User: Which surface of the target does this nanobody cover? The target is a plasmid stabilization protein from Acetobacteraceae.

Target: MKLQWSAKALSDLHDLTREFESPRTAARIIQRLVAVPDVLAEFPRMGVALADFAPREVRRFIVDDYEIRYELTDAVLIVTDIFHTRQDRETFH

Starting nanobody: QLQLVESGGGLVQAGGSMRLSCAASRNIVDYVMGWHRQAPGKQRELVAKIALDLTKYADSVKGRFTISRDNTKNTVYLQMNSLKVEDTAVYYCAATNYFTGETYWGQGTQVTVSS

Structure prediction before any mutation:
Amino acid sequence: MKLQWSAKALSDLHDLTREFESPRTAARIIQRLVAVPDVLAEFPRMGVALADFAPREVRRFIVDDYEIRYELTDAVLIVTDIFHTRQDRETFH
Amino acid sequence: QLQLVESGGGLVQAGGSMRLSCAASRNIVDYVMGWHRQAPGKQRELVAKIALDLTKYADSVKGRFTISRDNTKNTVYLQMNSLKVEDTAVYYCAATNYFTGETYWGQGTQVTVSS
Repeated sequence: MKLQWSAKALSDLHDLTREFESPRTAARIIQRLVAVPDVLAEFPRMGVALADFAPREVRRFIVDDYEIRYELTDAVLIVTDIFHTRQDRETFH
Repeated sequence: QLQLVESGGGLVQAGGSMRLSCAASRNIVDYVMGWHRQAPGKQRELVAKIALDLTKYADSVKGRFTISRDNTKNTVYLQMNSLKVEDTAVYYCAATNYFTGETYWGQGTQVTVSS
């Protein structure tokens, strides 16, 4: 599948760079968050389906306490959001 | 550092079967595991890969080869059926970490298919 990043997901990554106290820790976590979507593009259904978005196929994959949320179309995987799992929106609907 | 050791290669007649094993030095749950092969004078090519329970195969081996994994044994297998002379190659195990993108390779095992 072709990998794309939404404007929201890019903004989420940018916002994450400001939340880490250590530049080294921030760089490591950002690198991991950027690397995983390449694997997801090869194996799109590795993430857990989020049934509430049906008929849209939206899935999540967890990296270092962060949720990568993405949507599948026929040819494209779109990363839609990245957010911290503590106090995440999954628990608030 | 992940270490990978292949075994199970050797000589087999065309139409025969063989199973390759790849033992990993640690837990493989967070890895895309795969088999690649390189015939003399050719580039290394993907044969099969597995992530969780999801599999992909090269067109040339689809329906004949099966990749599987046993996470409790940190081992990946390649079951090769209906072998052809053109399957003759060195077979390499590969592991790519989901989180780093780093790829680790075994030293390879020779498979020779005789007519």

Model: It covers a largely hydrophobic patch with a few charged residues. The target contributes Arg32, Val36, Val39 and Glu42 from helical structure, Phe43, Arg45 and Met46 from a loop, and Phe61 and Val63 from a strand. Numbering is sequential along each chain, with no antibody scheme. All structures and binding outcomes here are computed estimates, and none has been measured.

User: I only have budget for variants that improve binding. Does Tyr98Gly qualify?

Model: It doesn't; predicted binding goes down. Tyr98, in the binder's CDR3, rests against target Val39 and Met46. Glycine removes that side chain, probably leaving a nonpolar surface uncovered, and the variant has no reliable pose. The start remains the running best.

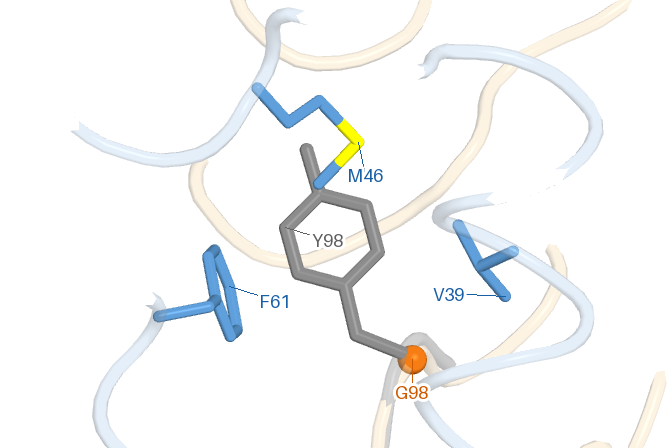
Tyr98Gly overlaid on the earlier pose, with the old side chain gray, the new residue orange, and target Val39, Met46 and Phe61 blue. Each close-up shows one of several predicted models, with close polar atoms joined by dashes; some don't hold up in repeat predictions, and the text doesn't count them.

User: Categorise Tyr98Arg: affinity-enhancing, affinity-reducing, or affinity-neutral.

Model: Affinity-reducing, by prediction. Arginine is large, but its charge plausibly suits target Val39 and Met46 less well than the tyrosine ring does. Its own contacts are uncertain, and the edit is dropped.

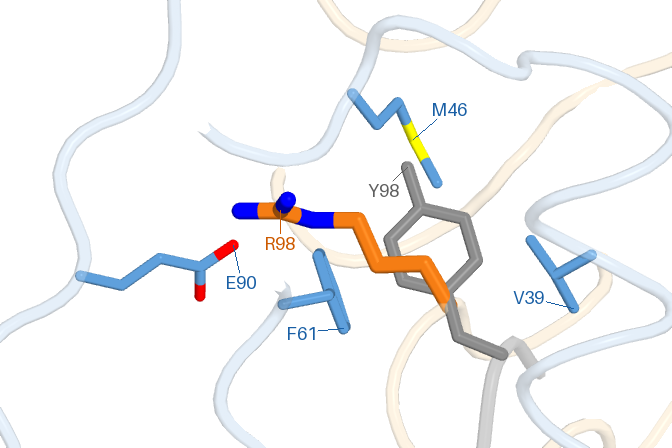
Tyr98Arg with target Val39, Met46, Phe61 and Glu90.

User: What is the expected affinity change for Phe99His?

Model: A decrease is expected. The binder's Phe99, also in CDR3, lies against target Arg32, Val36, Phe61 and Val63. Histidine keeps a ring but may be too small and polar for this mostly greasy site. No dependable pose emerges, and Phe99 stays.

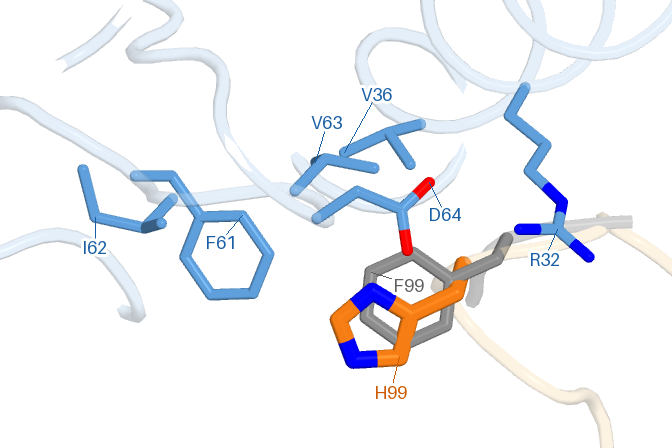
Phe99His with target Arg32, Val36, Phe61 and Val63.

User: Tighter or looser binding after Phe99Leu?

Model: Looser, as modelled. Leucine is hydrophobic, so the loss suggests that the size or flat shape of phenylalanine matters too. This variant cannot be placed with confidence either, and it is set aside.

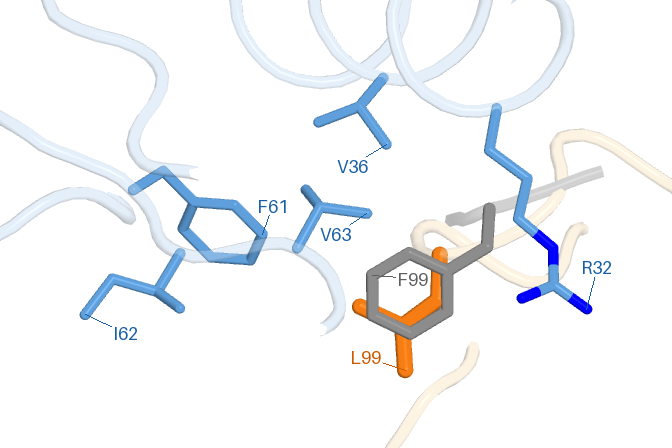
Phe99Leu with target Arg32, Val36, Phe61 and Val63.

User: Should I expect Ala51Trp to leave binding intact, or change it?

Model: Expect a change for the worse. Ala51, in the binder's CDR2, sits against target Phe43 and Met46. There is probably too little room for tryptophan, though without a trustworthy pose that is only an inference. Alanine stays.

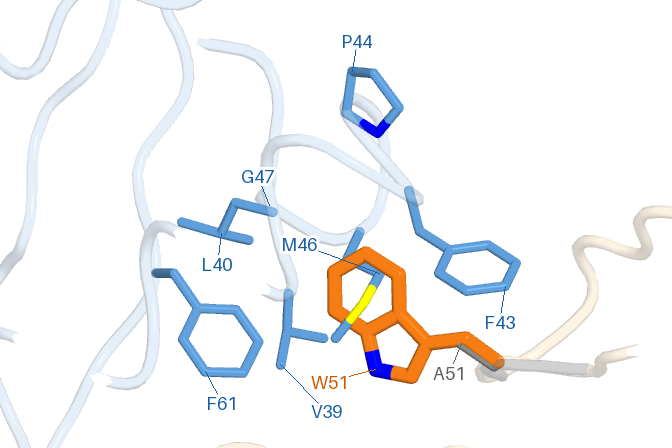
Ala51Trp overlaid on the earlier pose, with target Val39, Phe43, Met46 and Phe61.

User: Would Thr100Pro bind weaker than the running best, or stronger?

Model: Weaker, the prediction says. The binder's Thr100 only grazes target Arg32 and Ala35, so lost contact explains little. Proline restricts the backbone and might distort CDR3 next to Phe99. The variant's placement is uncertain, and the start is still the running best.

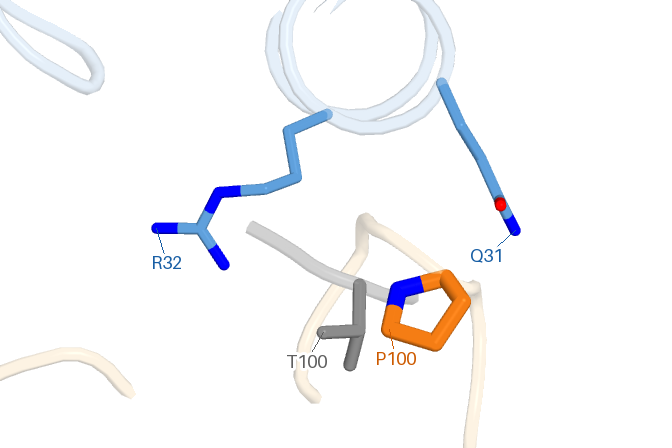
Thr100Pro overlaid on the earlier pose, with target Gln31 and Arg32.

User: Does Tyr98Ile qualify for my improvements-only budget?

Model: It qualifies; predicted binding goes up by a large margin. Isoleucine meets the same target residues as tyrosine, Val39 and Met46, while binder Ala51 loses its contact with Met46. The contacts alone don't explain the gain, but a compact, wholly nonpolar side chain may fit this surface better. This variant becomes the running best.

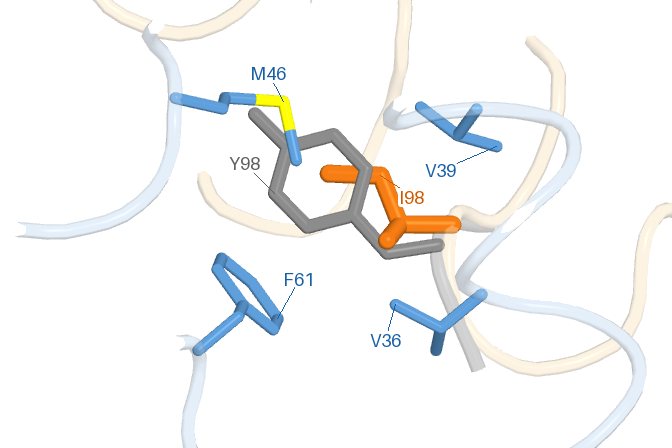
Tyr98Ile with target Val36, Val39, Met46 and Phe61.

User: Is Lys49Trp affinity-enhancing, affinity-reducing, or affinity-neutral?

Model: Strongly affinity-reducing, as computed. Lys49, in the binder's CDR2, forms a salt bridge with target Glu42 and leans on Phe43. Tryptophan cannot pair with that charge and adds bulk, either of which could explain why no convincing pose remains. Lysine is kept.

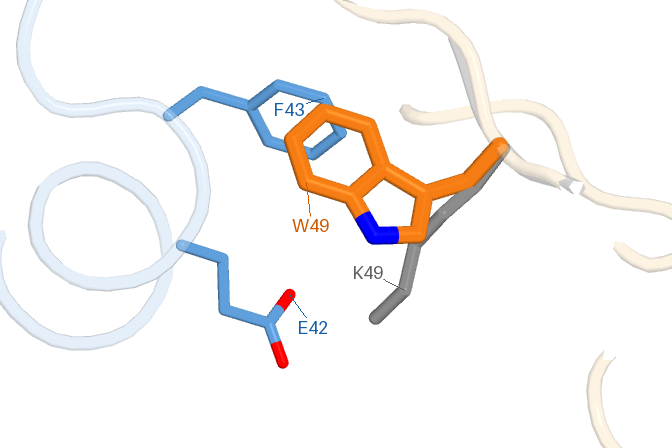
Lys49Trp overlaid on the earlier pose, with target Glu42 and Phe43.

User: What affinity change is expected for Leu54Met?

Model: A predicted decrease. Leu54, in the binder's CDR2, touches Phe43, Arg45 and Met46 in the target's loop. Methionine reaches all three as well, so the contacts don't account for the loss. Perhaps branched leucine fits more snugly than a flexible chain. The edit is dropped.

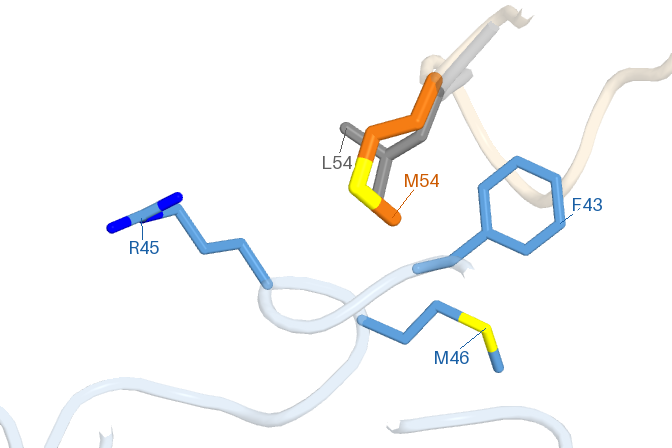
Leu54Met with target Phe43, Arg45 and Met46.

User: Tighter or looser after Leu54Thr?

Model: Looser, by prediction. Threonine keeps target Phe43 but gives up Arg45 and Met46, and binder Ile98 also loses touch with Met46. A shorter, more polar side chain seems unable to cover the loop as leucine does. The running best still carries only Tyr98Ile.

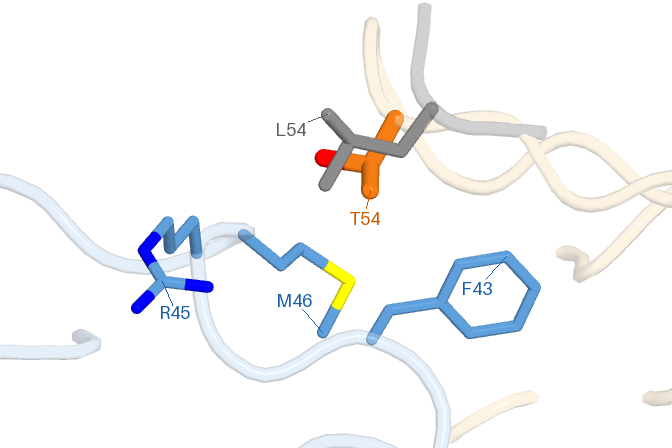
Leu54Thr with target Phe43, Arg45 and Met46.

User: Does Leu52Gln leave binding intact, or change it?

Model: It changes predicted binding for the better. At this CDR2 position, both leucine and glutamine lie against target Met46, so the contacts give no clear reason. Glutamine may preserve the packing while its amide better suits a partly exposed spot. The running best is now Tyr98Ile + Leu52Gln.

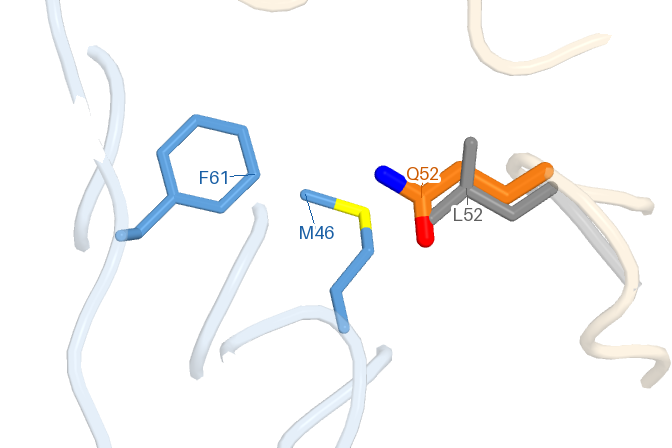
Leu52Gln with target Met46 and Phe61.

User: Would Phe99Asp bind weaker than that running best, or stronger?

Model: Much weaker, according to the prediction. Where phenylalanine nestles against target Arg32, Val36, Phe61 and Val63, aspartate merely brushes Arg32, Ala35, Val36 and Val63. It forms no salt bridge with the arginine, and a short, charged group is probably a poor substitute for a broad nonpolar ring. Phe99 stays.

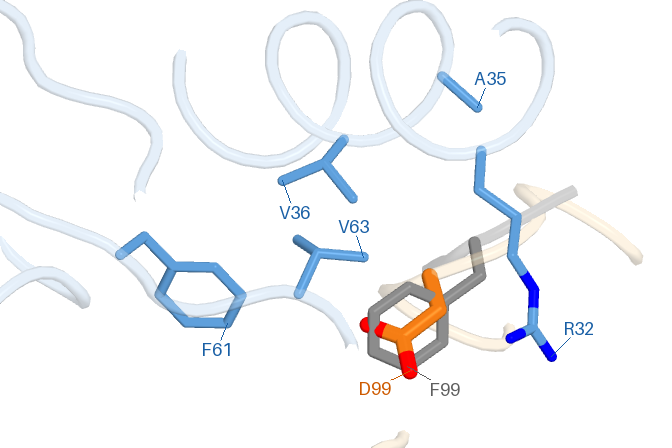
Phe99Asp with target Arg32, Ala35, Val36, Phe61 and Val63.

User: If I only pay for improved binding, does Ala51Lys qualify?

Model: It doesn't; computed binding falls sharply. In the running best, binder Ala51 is tucked against target Phe43. Lysine yields no reliable pose and is dropped. Like tryptophan, it probably overfills the space, and it also brings a charge to nonpolar surroundings.

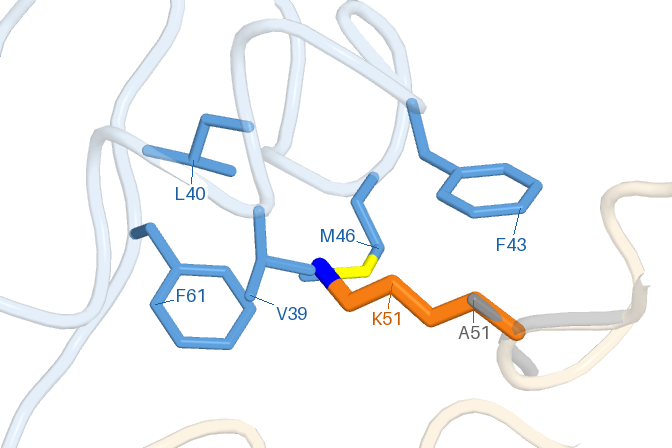
Ala51Lys overlaid on the earlier pose, with target Val39, Phe43, Met46 and Phe61.

User: Categorise Val32Tyr: does it enhance affinity, reduce it, or neither?

Model: It reduces modelled affinity. The binder's Val32, in CDR1, touches target Phe43. Tyrosine keeps that contact and adds target Val39, but binder Lys56 no longer rests on Phe43. The larger ring may disturb the side chains gathered there, so an added contact need not be a net gain. Valine is kept.

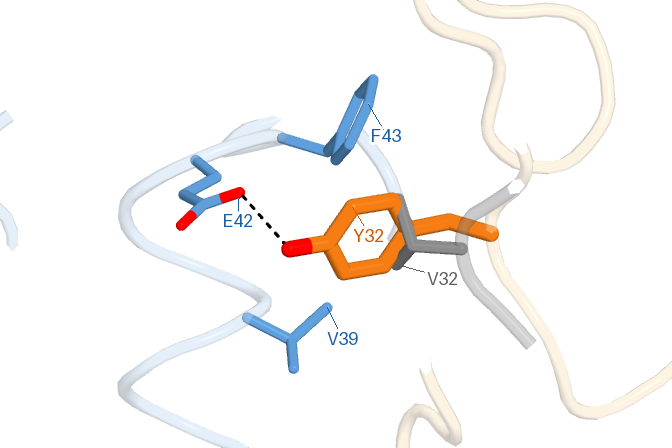
Val32Tyr with target Val39, Glu42 and Phe43.

User: What is the expected affinity change for Thr55Pro?

Model: An increase is expected. Thr55, in the binder's CDR2, only skims target Phe43. Proline makes no consistent target contact, and binder Ile98 loses its contact with target Met46, so direct contacts don't explain the gain. Proline might steady the loop between binder Leu54 and Lys56. The running best becomes Tyr98Ile + Leu52Gln + Thr55Pro.

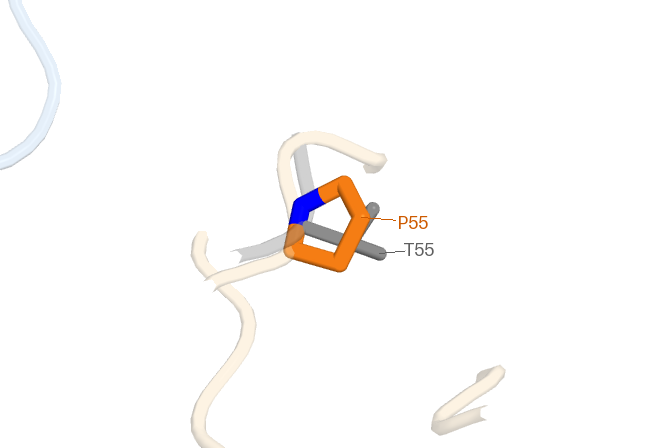
Thr55Pro, with no target residue near enough to be drawn.

User: On this running best, is binding tighter or looser after Phe99Leu?

Model: Looser in the prediction, as in the earlier trial of this edit. Here binder Phe99 contacts target Arg32, Val36 and Val63, while leucine keeps only Arg32 and Val63. Losing Val36 fits the idea that the ring spans a site leucine cannot fill. The edit is dropped.

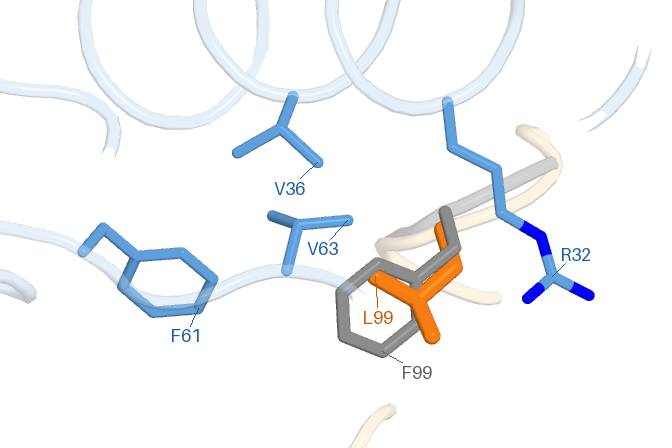
Phe99Leu with target Arg32, Val36, Phe61 and Val63.

User: Which design ranks best overall?

Model: Tyr98Ile + Leu52Gln + Thr55Pro. Its predicted binding is far better than the start's, and its interface is modelled with confidence.

Final nanobody: QLQLVESGGGLVQAGGSMRLSCAASRNIVDYVMGWHRQAPGKQRELVAKIAQDLPKYADSVKGRFTISRDNTKNTVYLQMNSLKVEDTAVYYCAATNIFTGETYWGQGTQVTVSS

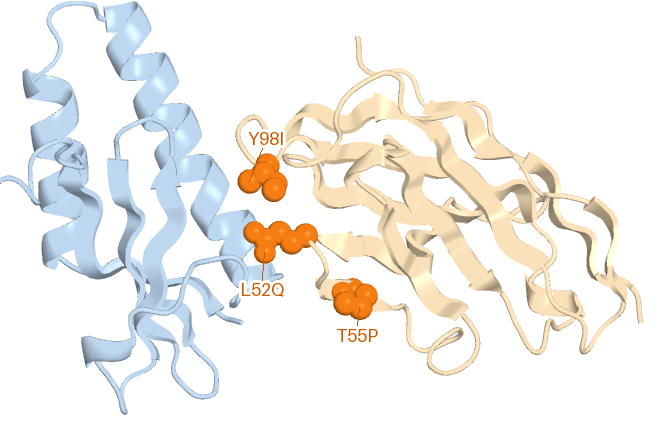
The whole final complex, with the target pale blue, the binder pale orange, and the side chains changed by Tyr98Ile + Leu52Gln + Thr55Pro as orange spheres.

User: So what does this target want from a binder?

Model: The predictions favor close nonpolar packing in two areas. In CDR3, they favor compact, hydrophobic Ile98 against target Val39, and aromatic Phe99 across target Arg32, Val36 and Val63.

Around target Phe43, they favor the binder's modest Val32, small Ala51 and branched Leu54, with the last two also covering target Met46. Polar contacts accompany this cluster. Binder Lys49 forms a salt bridge with target Glu42, binder Lys56 hydrogen-bonds to the Glu42 backbone, and both lysines lie against Phe43. In the final model, binder Gln52 both touches target Met46 and hydrogen-bonds to its backbone, which may explain its advantage. Proline is favored at binder position 55, possibly for loop shape.

On the binder, the predictions argue against bulky replacements at 32 and 51, tryptophan in place of Lys49, and methionine or threonine at 54. They also disfavor glycine or arginine at 98, smaller or more polar residues at 99, and proline at 100.